The surface covered by the binder consisted of a helical stretch near the target's amino terminus and a neighboring cluster of cysteine-rich loops. The target was a cytoplasmic protein from Pseudomonadota, possibly a single domain of it, and the binder was an antibody Fv. All structures and outcomes described here were computed, and none was measured.

Target sequence: MYNEKKFSAERLMALEERACPHVWNNKEEIMRSDICLCLACYQIFIPSEIRHWQDDKSAVCPYPNCCFGGSVIGSASGLNFDDYIALSLTK

Starting heavy and light chains: VH: QVQLKESGPGLVAPSQSLSITCTVSGFSLKYKAVHWVRQPPGKGLEWLGMMNGGGKAYYNSALKSRLSISKDNSKSQVFLKMNSLQTDDTAMYYCASPFSFSTRAFGYWGQGTSVTVSS VL: DIVMTQSPSSLAMSVGQKVTMNCKSSQSLILSVNGDILLAWYQQKPGQSPKLLIYFVSDRFSGVPDRFIGSGSGTDFTLTISSVEAEDLADYFCQQSLQLPFTFGGGTKVEIK

Modelled complex:
Amino acid sequence: MYNEKKFSAERLMALEERACPHVWNNKEEIMRSDICLCLACYQIFIPSEIRHWQDDKSAVCPYPNCCFGGSVIGSASGLNFDDYIALSLTK
Amino acid sequence: QVQLKESGPGLVAPSQSLSITCTVSGFSLKYKAVHWVRQPPGKGLEWLGMMNGGGKAYYNSALKSRLSISKDNSKSQVFLKMNSLQTDDTAMYYCASPFSFSTRAFGYWGQGTSVTVSS
Amino acid sequence: DIVMTQSPSSLAMSVGQKVTMNCKSSQSLILSVNGDILLAWYQQKPGQSPKLLIYFVSDRFSGVPDRFIGSGSGTDFTLTISSVEAEDLADYFCQQSLQLPFTFGGGTKVEIK
Repeated sequence: MYNEKKFSAERLMALEERACPHVWNNKEEIMRSDICLCLACYQIFIPSEIRHWQDDKSAVCPYPNCCFGGSVIGSASGLNFDDYIALSLTK
Repeated sequence: QVQLKESGPGLVAPSQSLSITCTVSGFSLKYKAVHWVRQPPGKGLEWLGMMNGGGKAYYNSALKSRLSISKDNSKSQVFLKMNSLQTDDTAMYYCASPFSFSTRAFGYWGQGTSVTVSS
Repeated sequence: DIVMTQSPSSLAMSVGQKVTMNCKSSQSLILSVNGDILLAWYQQKPGQSPKLLIYFVSDRFSGVPDRFIGSGSGTDFTLTISSVEAEDLADYFCQQSLQLPFTFGGGTKVEIK
């Protein structure tokens, strides 16, 4: 039934490496973005939903069940959100 | 090369405080979370809390009143403080880090530091 | 808190035998937004730190031999060592990372007789 995985550990680490510069000190980039993605919980939201900024610089995921803040990217980053959330429910 | 290393006091008297430092290399604390896990001798693993890349700390609610986690990004160090130690706080203390945001699986572990709470 | 229950607590096997151990969570480990199942397995050899074996139920971490096989559903999970080797003497732990606090199973000790 569940027999296919989209991402190896190596690919997951590579995607994270590309994202890392965009999850810290990202307030200006986030505020230029149309949408945001949390890389820990995969929720999508708009910049105005962000309620907390670490050191007034780095976005914290606004979803109450997500405790991994510091994982938010904005669309202005140029990262392809689909690369990060493209896991099939048919796994 | 990702590495984590714990440094702690070894022996602590009951009712005193524990301070442990996790020093990391191979990644930046600005981007990556560090978690604290302990293991009493001969027993299983207990998650204590975490410090995320953005600087927010989260705690196991069973221990929250006694725990404090902080970091210094410039020194690549995460700090665990636990107050009011008792003998059942005797354990190996580890810091660990997920290898990816999405899996949240601890791909990297320190070697651990032993803490004994004894009079 | 999500309770993780492992069985058996210990077992002993000869080299070349198949080892099977089980892990059960008190609730589903499926992240509803994308269907990820946030279950990992760790190996801890005597005197060593835990090492990640398996993530997402069945995906092997880098460098993990293919004799380590993870399987399961949203609450019932299995780690199998298809042909056990002497170096597999260790404690094995399952762990959920769906929600805080992260919780571990009580462990299965594998001995080589």

Residues are numbered sequentially along each chain, without a standard antibody scheme. In the starting model, heavy CDR-H3 lay across the middle of the site, reaching from target A9 and E16 in the helical stretch to target Y42 and F68. Heavy CDR-H1 met target C20, P21 and W24, while the light chain touched both the helix and the loops. Each step was compared with the parent sequence, meaning the best design up to that point.

Step 1 introduced heavy S100R, and the modelled interface deteriorated sharply. The serine, in CDR-H3, had hydrogen-bonded to target E16 through its backbone. Arginine might seem a natural partner for a glutamate, but the variant had no reliable pose. A long, charged side chain may have been hard to accommodate so close to the helix.

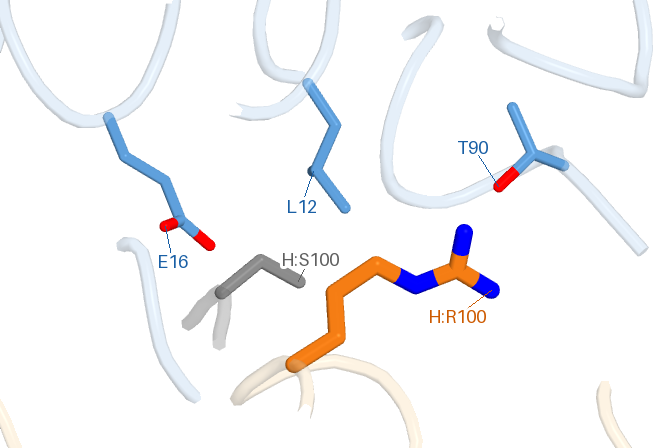
Heavy S100R is shown near target L12, E16 and T90, with the old side chain in gray, the new one in orange and target residues in blue. In every panel, a dashed line is a polar contact in that particular model; the text follows the consensus of the predictions, so the two can differ.

Step 2 combined heavy S100R + light F56L and was strongly disfavored by the calculation. Light F56, in CDR-L2, had only grazed target L12 and K91. Again the binder could not be placed with confidence. Since the arginine had done similar damage alone, little could be learned about the leucine except that it offered no rescue.

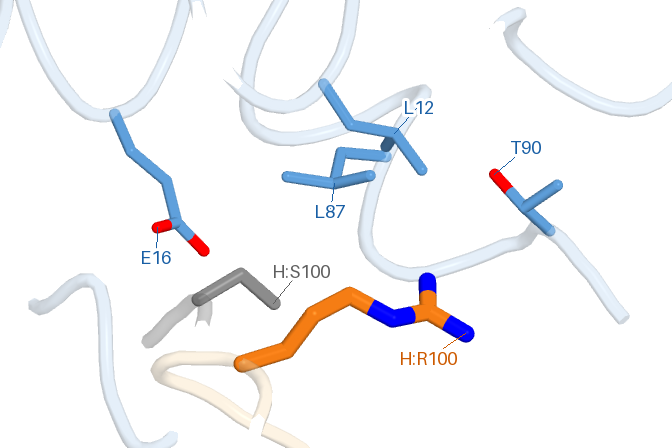
Heavy S100R is shown with target L12, E16, L87 and T90.

With heavy N52F + heavy S102F, step 3 was expected to give a weaker binder. Heavy N52, in CDR-H2, had lightly touched the target loop from C67 to G70, and heavy S102, in CDR-H3, had packed against target Y42 and hydrogen-bonded to it. No dependable pose emerged. Phenylalanine added bulk at both sites and could not replace the serine hydroxyl, but the two effects were not separable.

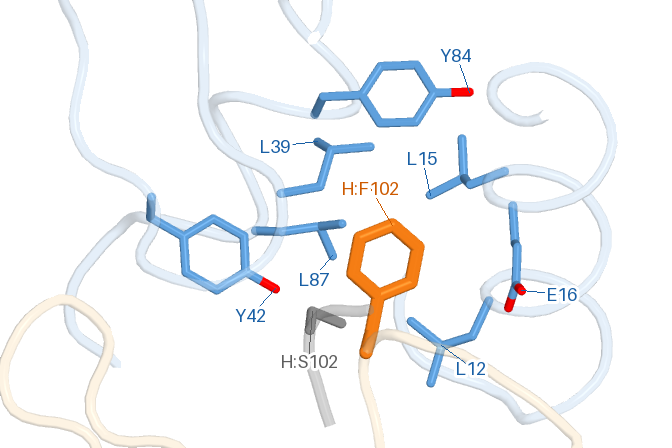
Heavy S102F is shown among target L12, L15, E16, L39 and Y42.

In step 4, light Y55S caused a large deterioration of the modelled interface. Although a framework residue, this tyrosine had rested on target A9 and L12 and formed a hydrogen bond to the backbone of target A9. The variant's pose was uncertain. Serine retained a hydroxyl but was probably too short to deliver it to the helix or to cover the nonpolar surface there.

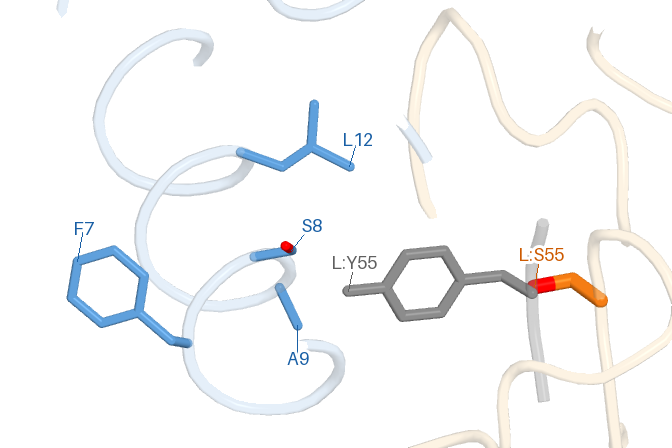
Light Y55S is shown beside target F7, S8, A9 and L12.

The calculation disfavored step 5, heavy K30Y + heavy R104L. In CDR-H1, the new tyrosine kept the lysine's packing on target W24 and added packing and hydrogen bonds with target Q54 and D55. In CDR-H3, leucine still lay against target F68 but lost the arginine's hydrogen bond to the backbone of target A40.

Nearby, heavy N52 and G53 gained hydrogen bonds, while heavy Y58 lost its bond to the backbone of target C67, and heavy Y31 and K32 lost packing on target P21 and E16, respectively. The losses apparently outweighed the gains, though neither substitution could be blamed individually.

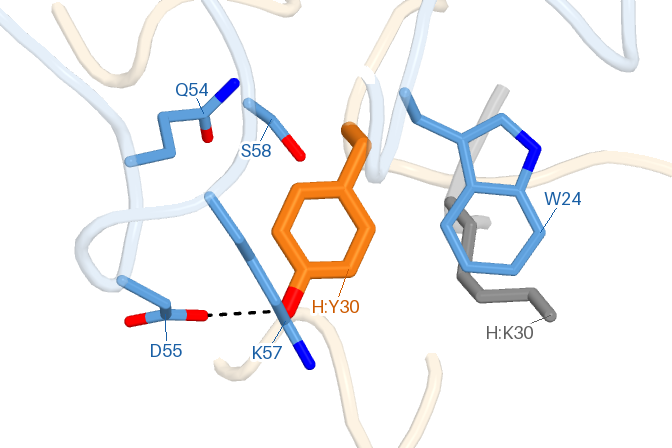
Heavy K30Y is shown with target W24, Q54 and D55.

Step 6 made light Y55N, which was expected to be a much weaker binder. Its pose could not be established. Asparagine can form hydrogen bonds, but like serine it lacks the reach and flat face of tyrosine. The two results together suggested that polarity alone could not replace the ring lying on target A9 and L12.

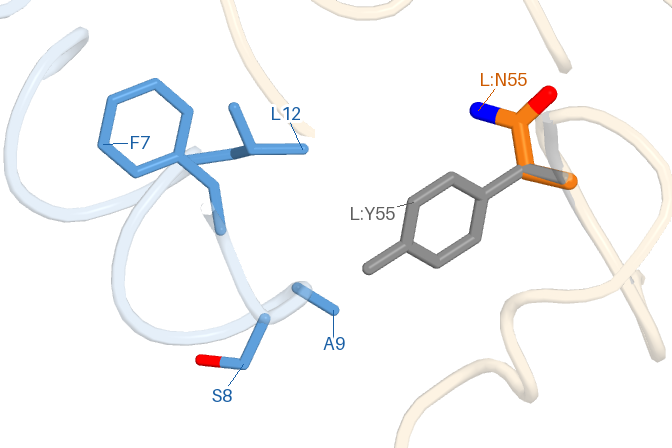
Light Y55N, laid onto the earlier design's pose, is shown near target F7, S8, A9 and L12.

Heavy S100D, in step 7, was strongly disfavored. The parent's backbone hydrogen bond to target E16 gave way to a model with no trustworthy pose. Repulsion from the glutamate was conceivable, but positively charged arginine had fared badly too. A better inference was that this position suited a small, uncharged side chain.

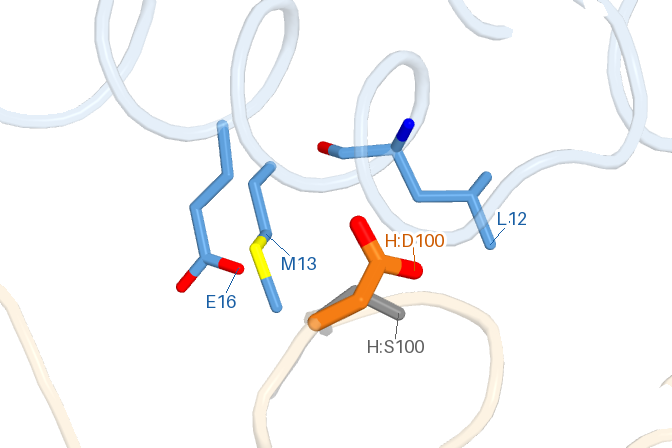
Heavy S100D is shown next to target L12, M13 and E16.

The substitution in step 8 was heavy R104D, and the modelled interface deteriorated greatly. No settled pose was obtained. Arginine had offered a long stem to target F68 and a hydrogen-bond donor to the backbone of target A40. Aspartate is short, oppositely charged and normally unable to donate such a bond, so it probably served neither role.

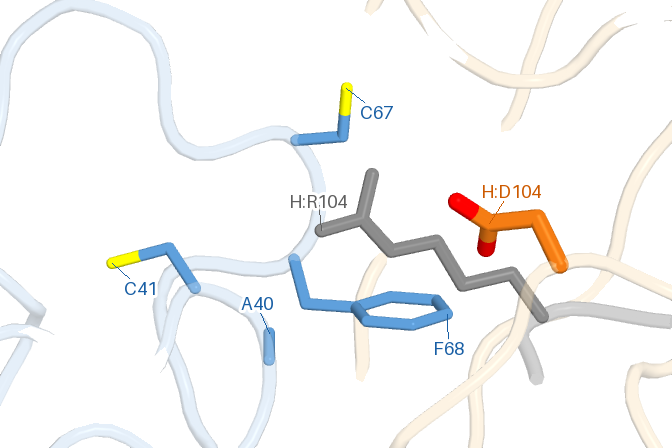
Heavy R104D is shown with target A40, C41, C67 and F68.

Step 9 paired heavy R104S + light V33I, giving a design expected to bind far more weakly. Light V33, in CDR-L1, had packed on target Y42, and isoleucine enlarged it by only one carbon. The lack of a credible pose left both new side chains unassessed. Loss of the arginine's reach was a plausible cause, consistent with the leucine and aspartate variants, but an effect of the isoleucine could not be excluded.

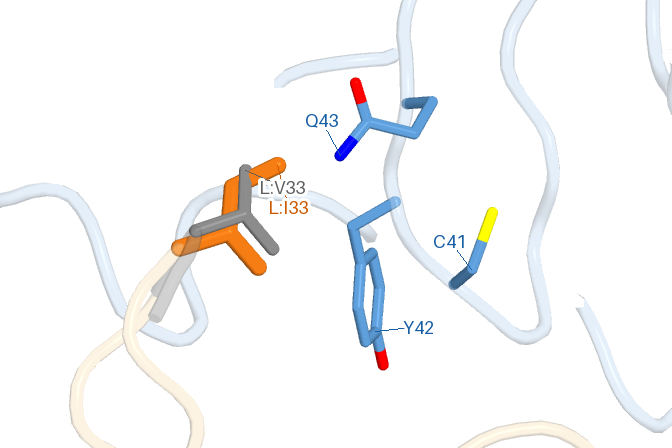
Light V33I is shown beside target C41, Y42 and Q43.

In step 10, heavy G54A + heavy F101Y left the modelled interface about as good as before, and the parent sequence was retained. The alanine, in CDR-H2, preserved the backbone hydrogen bond to target Q54 and added packing there. The tyrosine, in CDR-H3, kept the phenylalanine's contacts with target E16, L39 and S71 but no longer packed on target V23. Heavy N52 also gained packing on target F68. These small changes were either individually neutral or offset each other.

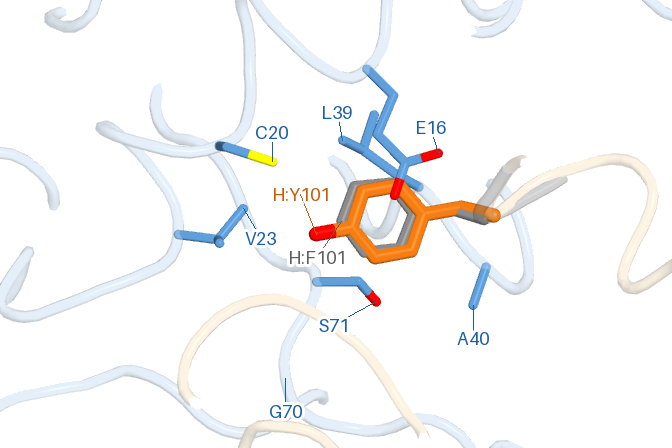
Heavy F101Y is shown among target E16, V23, L39, A40 and S71.

Step 11 introduced light V33Y, and the modelled interface improved. Whereas valine had packed only on target Y42, tyrosine lay against target C41, Q43, Y63 and P64. It hydrogen-bonded to target Q43 through its own backbone and also bonded to the backbone of target P64.

The whole pose shifted. Heavy K30 and Y31 lost their packing on target W24, as did heavy K32 on target E16. In exchange, heavy Y31 gained a backbone hydrogen bond to target W24, and heavy N52 packed on that tryptophan and hydrogen-bonded to target Q54. The benefit may therefore have come from both the broader local contact and the new seating. This variant became the parent sequence.

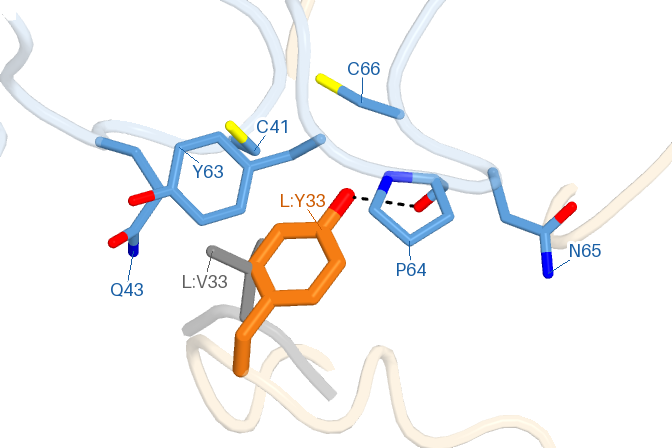
Light V33Y is shown with target C41, Q43, Y63 and P64, with the old binder laid onto the new pose.

Heavy A33R + light D36N, made in step 12, was disfavored by the calculation. Heavy A33, in CDR-H1, had made no consistent contact, whereas arginine hydrogen-bonded to the backbone of target G69 and G70. Light position 36, in CDR-L1, merely brushed target Y42 before and after, and light N34 gained packing on that residue. However, heavy F101 lost packing on target A40 and S71, and heavy S102 on target A40. The arginine may have made its bonds at the cost of displacing CDR-H3, although it was not tested alone.

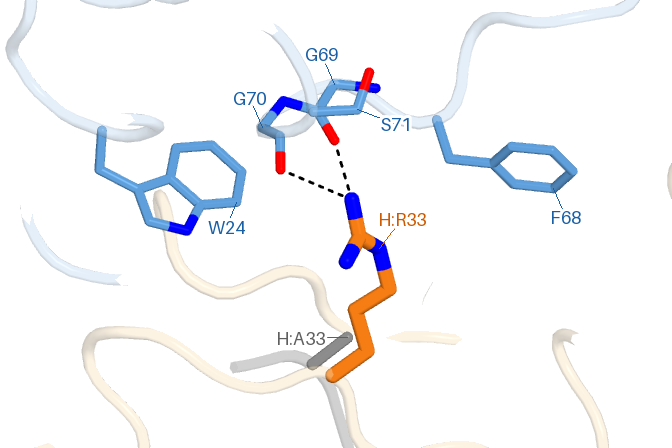
Heavy A33R is shown near target W24, F68, G69, G70 and S71.

Step 13 applied light Y33P + light D36N and was expected to yield a stronger binder. Proline retained the packing on target C41, Q43 and Y63 and the backbone hydrogen bond to target Q43, but gave up both interactions with target P64. The asparagine remained at the fringe of target Y42.

These contacts did not explain the gain. Proline may have stiffened CDR-L1 in a suitable shape, or removing a negative charge may have helped, and no variant isolated either effect. Both substitutions were carried into the new parent sequence.

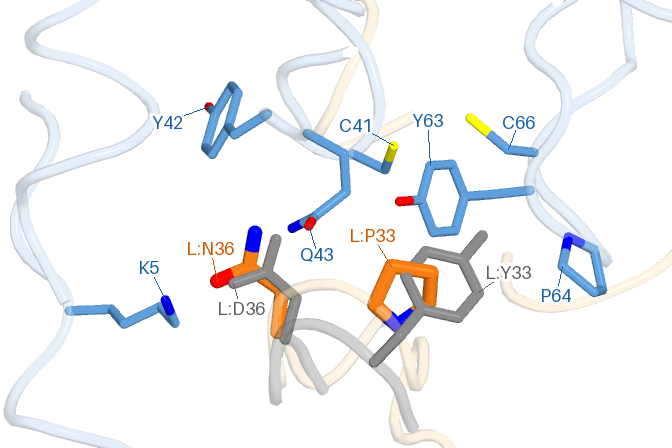
Light Y33P + light D36N is shown with target C41, Y42, Q43, Y63 and P64.

After heavy F101L + heavy S102D in step 14, the modelled interface deteriorated severely. The phenylalanine had packed among target E16, V23, L39, A40 and S71, while the serine had packed on target A40 and Y42 and hydrogen-bonded to the latter. The variant lacked a convincing pose. Leucine may have underfilled the space, and aspartate may have put a charge into a close contact, so either could have been responsible.

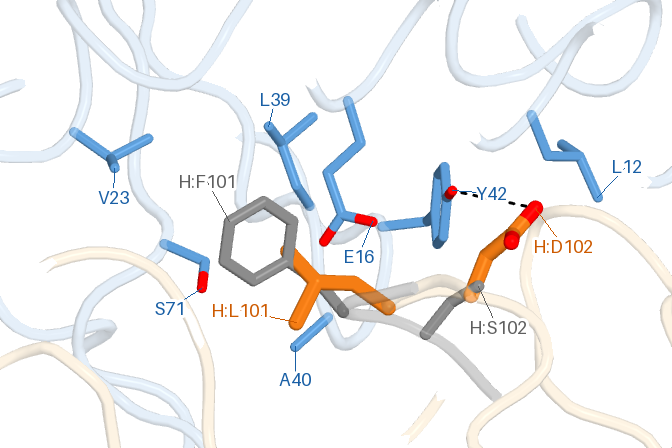
Heavy F101L + heavy S102D is shown among target E16, V23, L39, A40, Y42 and S71.

Step 15, heavy Y31L + light F102N, was strongly disfavored. The leucine kept the packing on target C20 and the backbone hydrogen bond to target W24, but no longer covered target P21. In CDR-L3, phenylalanine had packed on target F68, whereas asparagine made no stable contact. Heavy F101 also lost packing on target A40, and light Y55 lost a hydrogen bond to the backbone of target F7. A new salt bridge between heavy K32 and target E17, and packing of heavy F99 on target L12, evidently did not compensate. Removing either aromatic ring, or both, may have loosened the fit.

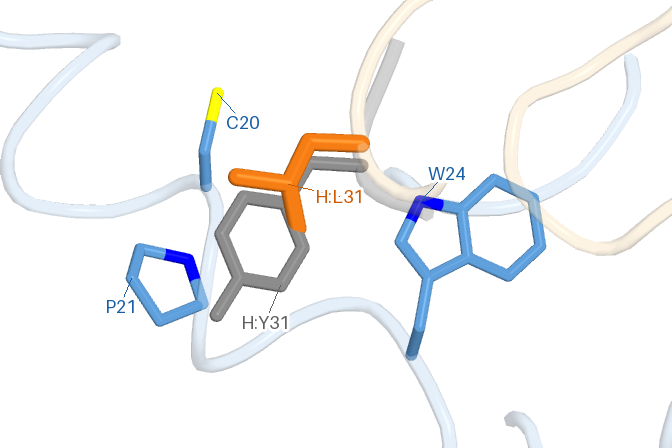
Heavy Y31L is shown beside target C20, P21 and W24.

The best design overall was that of step 13, which differed from the start by light V33P + light D36N. Its interface was modelled with confidence, and it was expected to be a much stronger binder than the starting Fv.

Final heavy and light chains: VH: QVQLKESGPGLVAPSQSLSITCTVSGFSLKYKAVHWVRQPPGKGLEWLGMMNGGGKAYYNSALKSRLSISKDNSKSQVFLKMNSLQTDDTAMYYCASPFSFSTRAFGYWGQGTSVTVSS VL: DIVMTQSPSSLAMSVGQKVTMNCKSSQSLILSPNGNILLAWYQQKPGQSPKLLIYFVSDRFSGVPDRFIGSGSGTDFTLTISSVEAEDLADYFCQQSLQLPFTFGGGTKVEIK

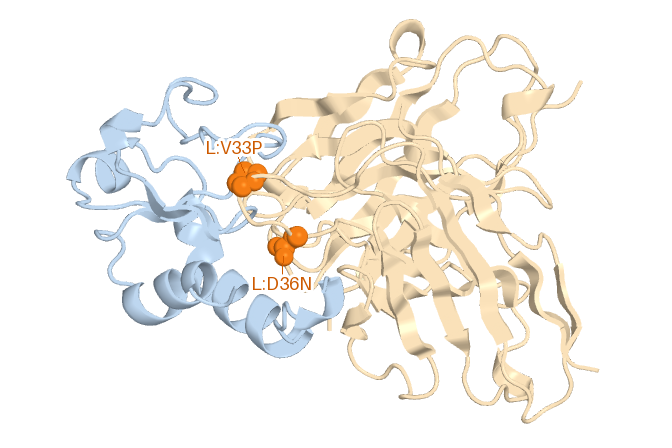
The whole final complex is shown with the target in pale blue, the binder in pale orange and the side chains that differ from the start as orange spheres.

For this target, the predictions favored a tyrosine at light 55 against the start of the helix, a small, neutral residue at heavy 100 beside target L12, and a long hydrogen-bond donor at heavy 104. In the final model, that arginine packed on target F68 and bonded to the backbone of target N65. Evidence from paired substitutions, and thus less certain, supported an aromatic ring at heavy 101 near target L39, serine at heavy 102 against target Y42, and aromatic residues at heavy 31 and light 102 to cover target P21 and F68.

The productive site was light 33, where tyrosine, and then proline accompanied by light N36, engaged target C41, Q43 and Y63. The predictions argued against shortening light Y55 or heavy R104, placing either charge at heavy 100, and adding peripheral hydrogen bonds at the expense of the central CDR-H3 contacts.